Biochemist: The target is dihydroneopterin aldolase from Halorubrum.

Target sequence: MATDAQQACFEAGIKFGSLYHQFAGTPVSPSSTRSLEAAMAESIENQPFCESVTVAIRDDRVADAIDHENDYTELTGSLMDVEMRIEHEGVTVHTRMTMTDGYPLMEIVSIGDD

Starting nanobody, numbered sequentially along the chain: QVQLQESGGGLVQAGGSLRLSCAASGSREKQRVFGWYRQAPGKQRELLASIFYPTIQSYADSVKDRFTISRDNAKNTVYLQINSLKPEDTAVYYCNSPFWLDQYHYIAYWGQGTQVTVSS

This is the structural model for those sequences.
């Protein structure tokens, strides 16, 4: 039987998958980053067990990814940092996605009953 | 398969307005993001406006006082209202919406576009 902590971590994985399924490939430019952050956070926060989501699209990385043919790029994990807090049966899991050694690594930051 | 059809372009005098339409068909899932773009010969393709589920909108600074994006979910159609048109707005206007094939691959479908020509 899975523990409440194991279940909370599993739910965090589902939320990251949902974020990518819904938003990867979305066009993004310096003028659209704040609106896209809001859309992503709102979409995931409406799901069960999700306490909060913070999406930070890195404007410098967006600007670097724009090529000569376009004034926009396509959203990928390398352009953003994500923080999530997931709660299941009194257990809170804090997770993070950030660039680590060239990869947008999803990791558990802490597990607690608070 | 997904198909996108732009319409509503044409020749218009400076200061005039047009409403562009983008009808999407063939998708099994609701598109969560639509974008409007334009490209004039020899220029970059510009992202003009995006609409995100549920109703969050974004605009390029160059057009945000003049253009409005909206959608009608019942018709699976996205609109771009373009007002106070200037000769520099002359371009082919496109809509686009990415679709997932699997967890690693998406596809962006482009229509043929609709020509907007603004005379002085």
């Amino acid at each position: 039987m899975a523990t409440d902590a194991q279940q909370a971590c599993f739910e965090a994985g589902i939320k990251f998958g949902s974020l990518y399924h819904q938003f990867a490939g979305t066009p993004v430019s310096p003028s659209s980053t704040r609106s896209l952050e809001a859309a992503m956070a709102e979409s995931i926060e409406n799901q069960p067990f999700c306490e909060s989501v913070t999406v930070a699209i890195r404007d410098d990385r967006v600007a670097d990814a724009i090529d000569h043919e376009n004034d926009y790029t396509e959203l990928t994990g390398s352009l953003m940092d994500v923080e999530m807090r997931i709660e299941h049966e009194g257990v809170t899991v804090h997770t993070r996605m950030t660039m680590t050694d060239g990869y947008p690594l999803m990791e558990i930051v802490s597990i607690g009953d608070d | 398969q997904v198909q996108l059809q732009e319409s509503g372009g044409g020749l218009v005098q400076a200061g005039g307005s047009l409403r562009l339409s983008c009808a999407a068909s063939g998708s099994r899932e609701k598109q969560r993001v639509f974008g409007w773009y334009r490209q004039a010969p020899g220029k970059q393709r510009e992202l003009l406006a995006s609409i995100f589920y549920p109703t969050i909108q974004s605009y390029a600074d160059s057009v945000k006082d003049r253009f409005t994006i909206s959608r009608d979910n019942a018709k699976n159609t996205v609109y771009l209202q373009i007002n106070s048109l200037k000769p520099e707005d002359t371009a082919v206007y496109y809509c686009n919406s990415p679709f997932w094939l699997d967890q690693y691959h998406y596809i962006a479908y482009w229509g043929q576009g609709t020509q907007v020509t603004v005379s002085s």

Structural biologist: Every structure and every effect on binding here is a computed prediction, not a measurement.

Biochemist: What happens with Tyr59 to Phe and Tyr106 to Val in the binder?

Structural biologist: The pair is predicted to be neutral, so the starting design remains the incumbent. In CDR2, Tyr59 only grazes target Ser31, whereas Phe59 makes a backbone hydrogen bond to target Ser35. In CDR3, Val106 still rests against target Glu74 but loses the tyrosine's hydrogen bond to it and its contact with target Gly25. Gains and losses may cancel.

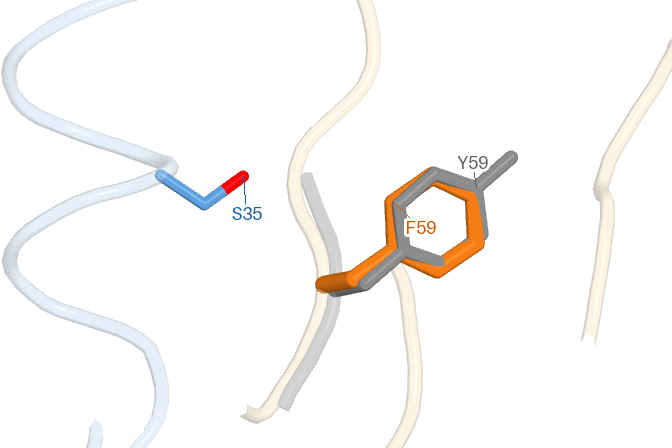
Tyr59 to Phe near target Ser35, with the old binder overlaid on the new pose, the old side chain gray, the new one orange and target residues blue. These views use one predicted model apiece and draw its polar contacts as dashes; the discussion ignores those that don't recur across predictions.

Biochemist: What about Ile56 to Val in CDR2?

Structural biologist: Computed binding goes down. Both side chains touch target Ala39, so the contacts give no clear reason, though valine, one carbon smaller, may bury less nonpolar surface.

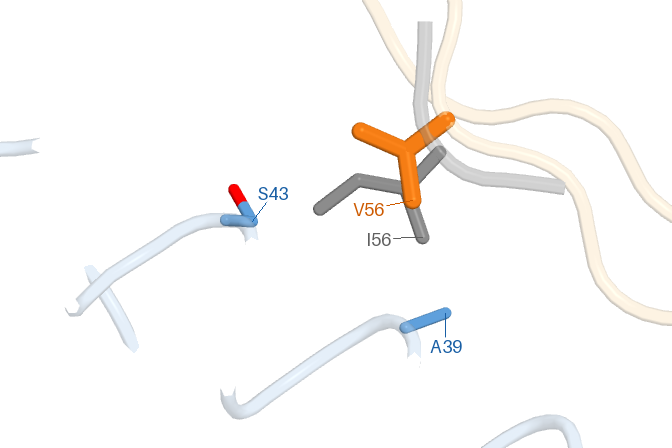
Ile56 to Val, overlaid near target Ala39 and Ser43.

Biochemist: And Tyr53 to Met with Tyr106 to Thr?

Structural biologist: That design comes out behind in the prediction. Neither residue at CDR2 position 53 holds a steady contact. Thr106 merely brushes target Gly25 and Glu74, where tyrosine lies against both and hydrogen bonds to the glutamate. The shorter reach could matter, but either substitution may be responsible.

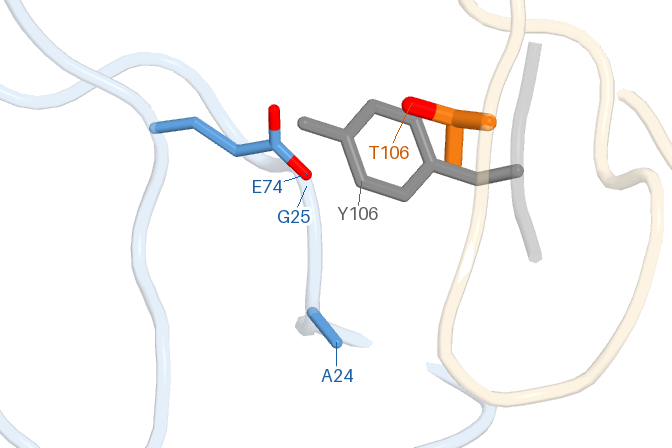
Tyr106 to Thr beside target Ala24, Gly25 and Glu74.

Biochemist: How do Glu29 to Asp and Phe52 to Ile fare?

Structural biologist: The modelled interface improves, and both carry forward in a new incumbent. CDR1 position 29 has no stable contact either way. In CDR2, Phe52 meets target Thr26 and Leu36, while Ile52 meets Gln22, Phe23 and Thr26. Binder Ser50, Ile56 and Ser58 gain contacts with target Pro27, Phe23 and Leu36 respectively, though binder Trp100 leaves target Ala24. A smaller, branched hydrophobe may let CDR2 settle closer, but its contribution is not isolated.

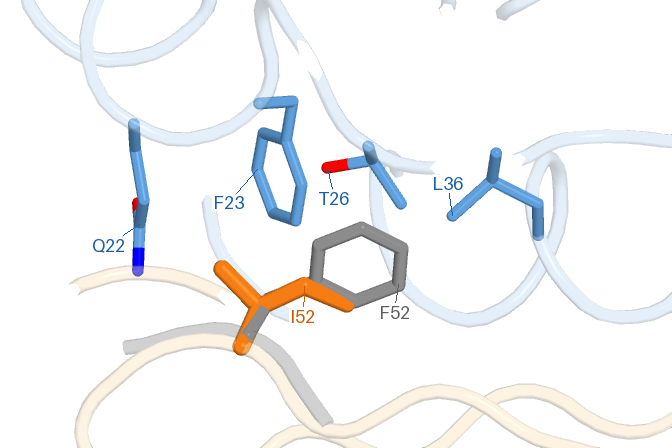
Phe52 to Ile, overlaid among target Gln22, Phe23, Thr26 and Leu36.

Biochemist: What does Tyr59 to Gln do on that background?

Structural biologist: It is predicted to impair binding. In this incumbent, Tyr59 has a backbone hydrogen bond to target Ser35, and glutamine keeps it. Binder Trp100 regains target Ala24, while binder Val33 loses target Thr26, so the cost may be indirect.

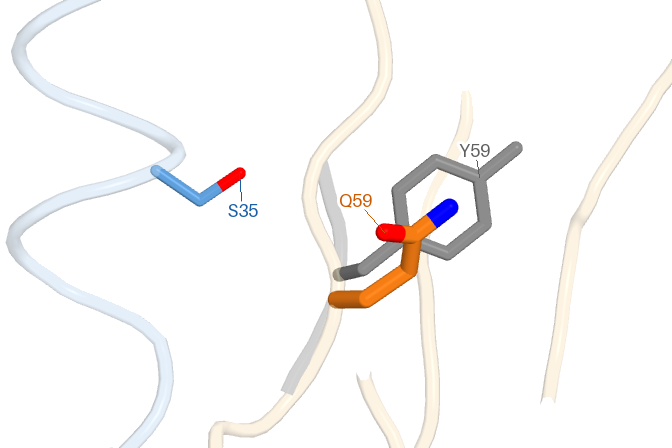
Tyr59 to Gln beside target Ser35.

Biochemist: Suppose we take Ile52 to Phe together with Pro54 to Glu.

Structural biologist: The modelled interface deteriorates. Phe52 trades target Gln22 for Leu36, and Glu54 lacks even the proline's faint contact with Gln22. Binder Tyr53 loses its backbone hydrogen bond to that glutamine, and binder Val33 and Ser50 part from target Thr26 and Pro27. This fits a preference for Ile52, although removing proline could also loosen CDR2.

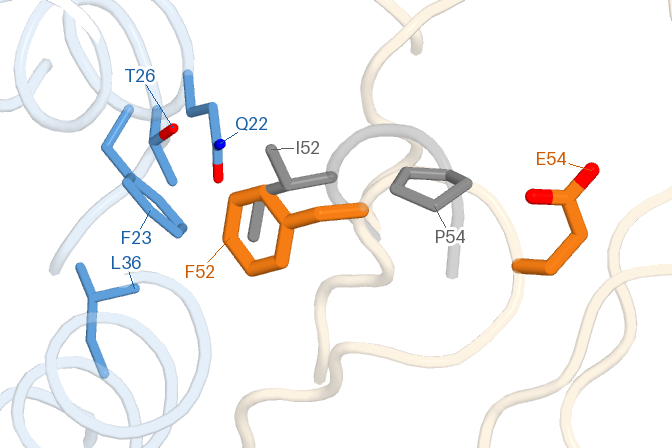
Ile52 to Phe and Pro54 to Glu with target Gln22, Phe23, Thr26 and Leu36.

Biochemist: And Tyr59 to Leu?

Structural biologist: Computed binding goes down sharply. Leu59 loses the backbone hydrogen bond to target Ser35 and only skims target Ser31, although binder Trp100 regains target Ala24. Since glutamine also falls behind and phenylalanine is tolerated in a pair, an aromatic ring may help position this stretch of backbone.

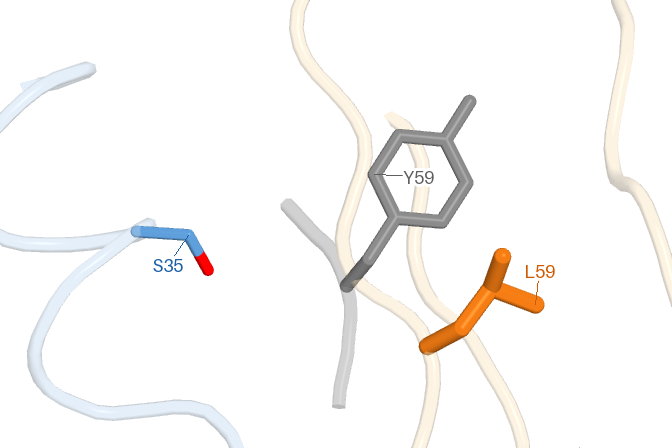
Tyr59 to Leu beside target Ser35.

Biochemist: What comes of Arg32 to Leu with Ile52 to Tyr?

Structural biologist: The combination is predicted to be deleterious. In CDR1, Arg32 hydrogen bonds to the backbone of target Gln22 and Ala24; leucine still touches Gln22, but its side chain cannot donate those bonds. Tyr52 shifts from target Gln22, Phe23 and Thr26 to the helix bearing Ser35, Leu36 and Ala39. Its neighbours gain contacts there, but binder Leu47, Ser50 and Tyr53 lose target Val28, Pro27 and Gln22 respectively. The larger ring may displace CDR2.

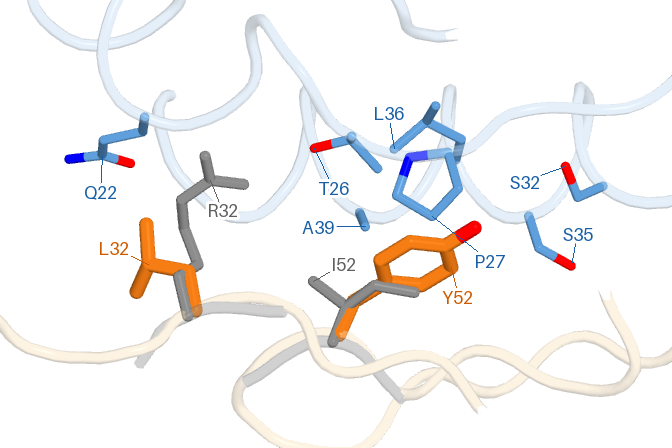
Ile52 to Tyr and Arg32 to Leu, overlaid near target Gln22, Thr26, Ser35, Leu36 and Ala39.

Biochemist: How about Arg32 to Asp and Ser50 to Arg?

Structural biologist: This design comes out far behind in the prediction, with no reliable placement from which to read new contacts. Aspartate cannot replace arginine as a donor to the target backbone, and a long, charged Arg50 may crowd target Pro27 where serine fits. Either could be to blame.

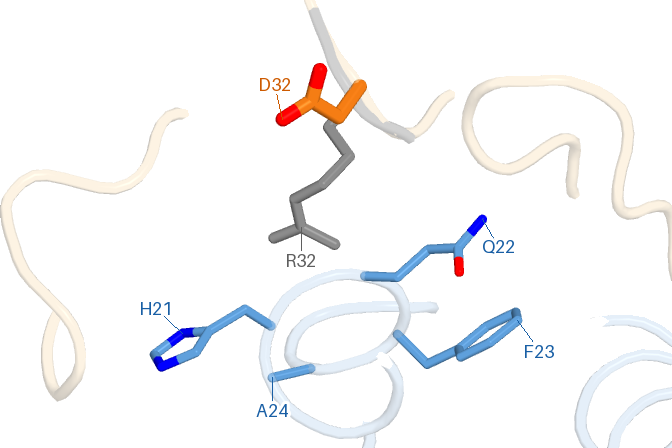
Arg32 to Asp, laid onto the incumbent's pose near target His21, Gln22, Phe23 and Ala24.

Biochemist: What about Ser58 to Gly alone?

Structural biologist: It is predicted to impair binding severely. Ser58, in CDR2, touches target Leu36 and hydrogen bonds to its backbone. With glycine the binder's position becomes uncertain, perhaps because the side chain is gone and the backbone is more flexible.

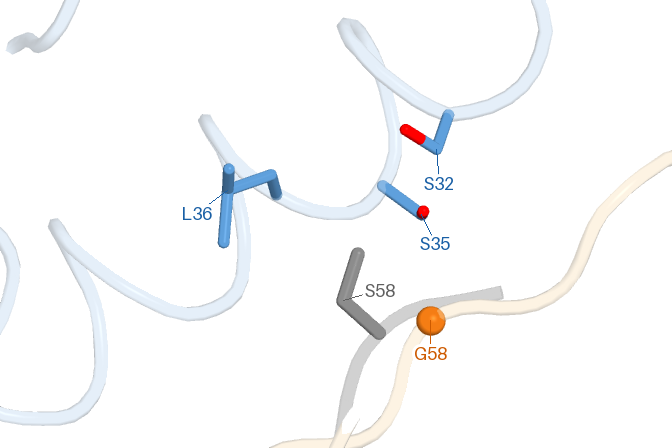
Ser58 to Gly near target Ser32, Ser35 and Leu36.

Biochemist: And Ile52 to Met with Ser58 to Asn?

Structural biologist: Computed binding drops steeply, and no dependable arrangement emerges. Flexible methionine may not reproduce isoleucine's fit against target Gln22, Phe23 and Thr26, and asparagine's amide may sit poorly beside target Leu36. The two effects cannot be separated.

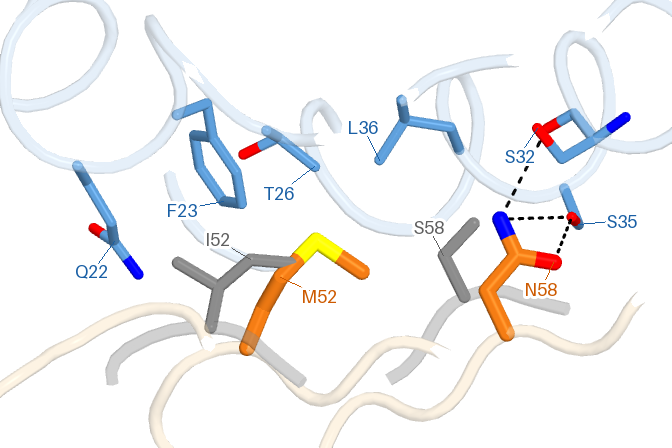
Ile52 to Met and Ser58 to Asn among target Gln22, Phe23, Thr26, Ser35 and Leu36.

Biochemist: What follows from Ile56 to Arg and Tyr106 to Thr?

Structural biologist: The modelled interface deteriorates greatly. In the incumbent, Ile56 lies against target Phe23 and Ala39, and Tyr106 against target Glu74; the variant cannot be placed with confidence. A charge on that nonpolar patch is plausibly costly, though Thr106 may contribute.

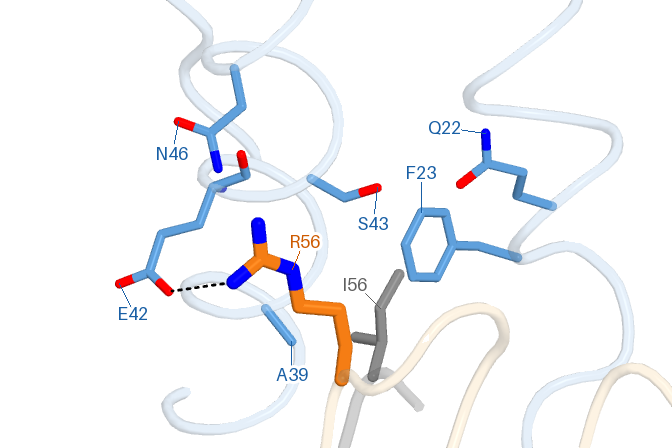
Ile56 to Arg near target Phe23, Ala39, Glu42 and Ser43.

Biochemist: How do Val33 to Ile and Ser58 to Leu compare with the incumbent?

Structural biologist: They come out ahead in the prediction, and both are kept. Ile33, in CDR1, touches target Thr26 as valine does. Leu58 gives up serine's hydrogen bond but covers target Ser35 as well as Leu36. Binder Trp100 regains target Ala24, while binder Tyr59 and Asp61 lose backbone hydrogen bonds to target Ser35 and Ser31. Added nonpolar packing may outweigh the lost bonds.

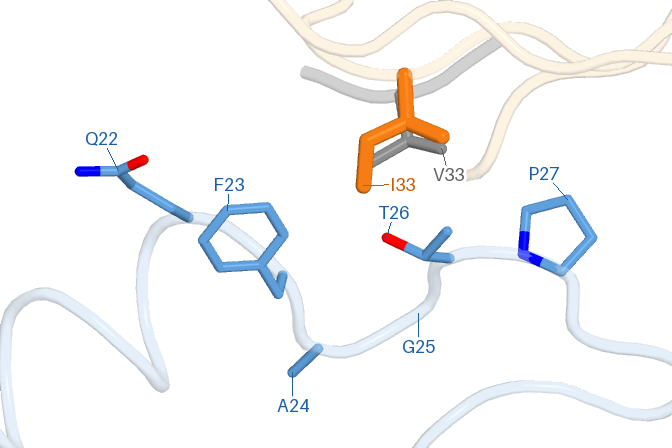
Val33 to Ile beside the target segment from Gln22 to Pro27.

Biochemist: Then what does Ile33 to Leu do?

Structural biologist: Computed binding is essentially unchanged, so Ile33 stays. Leucine reaches target Pro27 in addition to Thr26, and binder Arg32 picks up hydrogen bonds to the backbone of target Gln22 and Ala24, but binder Trp110 loses target Tyr72. Either hydrophobic isomer seems to fit.

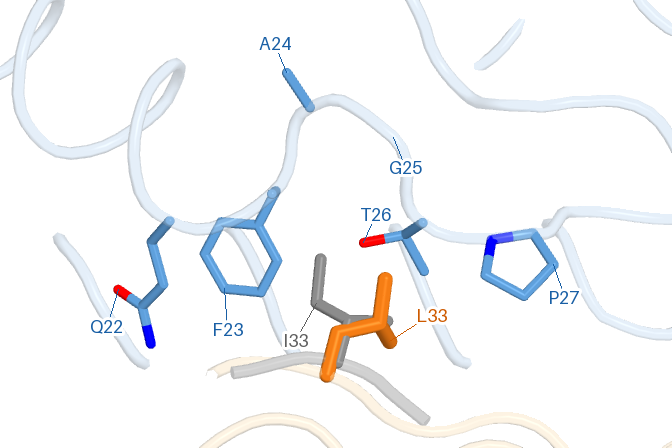
Ile33 to Leu beside the target segment from Gln22 to Pro27.

Biochemist: And Leu58 to Ile?

Structural biologist: That substitution is predicted to be beneficial and joins the incumbent. Both isomers lie against target Ser35 and Leu36, so the contacts do not explain the gain. Branching nearer the backbone may suit the local conformation or the target's helix surface.

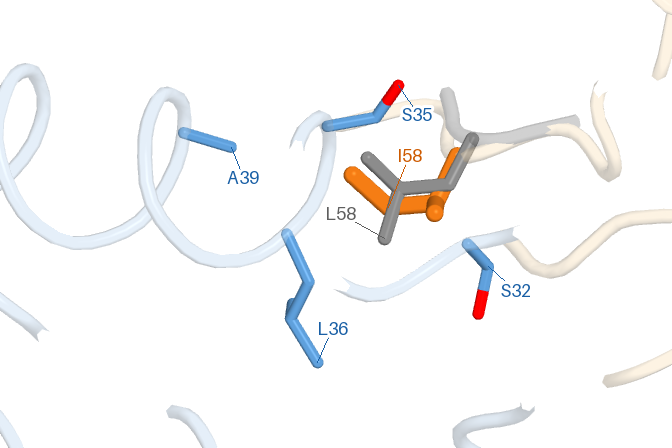
Leu58 to Ile near target Ser32, Ser35, Leu36 and Ala39.

Biochemist: What about Ile33 to Gln with Ile52 to His?

Structural biologist: Computed binding goes down a long way, leaving no trustworthy pose. Both isoleucines contact target Thr26, and Ile52 also meets target Phe23. Polar replacements probably pay to shed water against the threonine's methyl group and the phenyl ring.

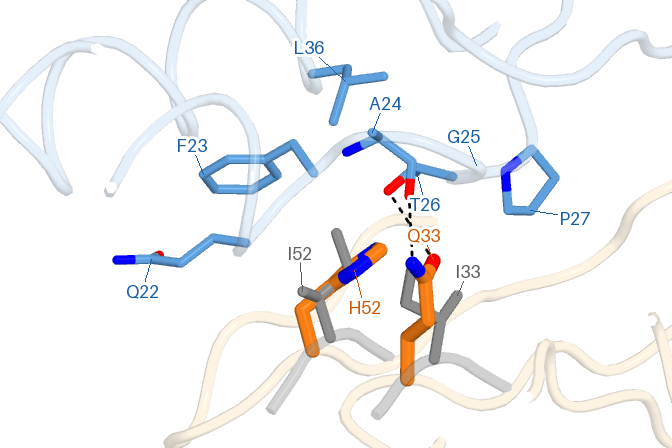
Ile33 to Gln and Ile52 to His with target Gln22 through Pro27 and Leu36.

Biochemist: How does Tyr106 to Asn fare?

Structural biologist: It comes out level in the prediction, and the incumbent stands. Asparagine barely reaches target Glu74, losing the tyrosine's hydrogen bond there and its contact with target Gly25. Binder Tyr37 also loses target Pro27. Those contacts appear dispensable in this design.

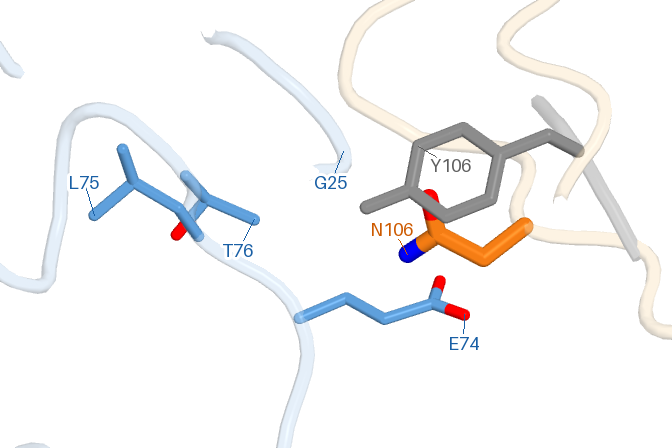
Tyr106 to Asn near target Gly25, Glu74, Leu75 and Thr76.

Biochemist: And Ile33 to Ser?

Structural biologist: The modelled interface deteriorates. Isoleucine sits against target Thr26, whereas serine only skims Gly25, Thr26 and Pro27. Given that leucine is tolerated, this suggests a need for nonpolar bulk.

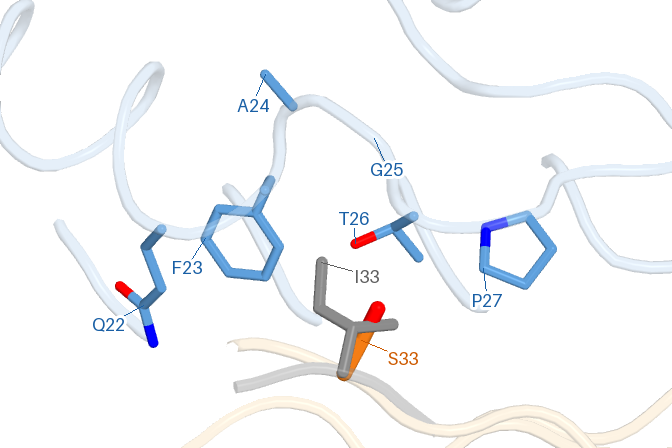
Ile33 to Ser beside the target segment from Gln22 to Pro27.

Biochemist: Which design is best overall?

Structural biologist: The one that differs from the start by Glu29 to Asp, Val33 to Ile, Phe52 to Ile and Ser58 to Ile. It comes out far ahead of the starting nanobody in the prediction, with a confidently modelled interface.

Its sequence: QVQLQESGGGLVQAGGSLRLSCAASGSRDKQRIFGWYRQAPGKQRELLASIIYPTIQIYADSVKDRFTISRDNAKNTVYLQINSLKPEDTAVYYCNSPFWLDQYHYIAYWGQGTQVTVSS

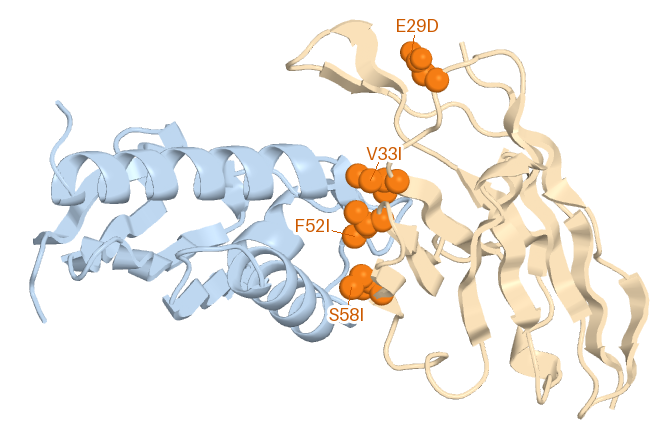
The whole final complex, with the target pale blue, the binder pale orange and side chains that differ from the start as orange spheres.

Biochemist: So what does this target want from a binder?

Structural biologist: The predictions favor branched aliphatic side chains in CDR1 and CDR2: Ile or Leu at 33 against target Thr26, Ile52 against target Phe23 and Thr26, Ile rather than Val at 56 against target Phe23, and Ile ahead of Leu at 58 against target Ser35 and Leu36. They also favor an aromatic residue at binder position 59, while position 106 is more forgiving. The case for Ile52 rests on paired substitutions, and Asp29 may be only a passenger.

The binder's framework supplies much of the remaining modelled interface, although no substitution tests it. Its Tyr37 and Leu47 lie against target Pro27 and Tyr72, and its Gln44 side chain and Arg45 backbone hydrogen bond to the target loop from His68 to Asp71.

The predictions disfavor shrinking binder positions 33, 56 or 58, and putting Gln or Leu at 59. With less certainty, because the substitutions come in pairs, they also argue against rings or methionine at 52, amides at 33 or 58, arginine at 50 or 56, and replacing Arg32.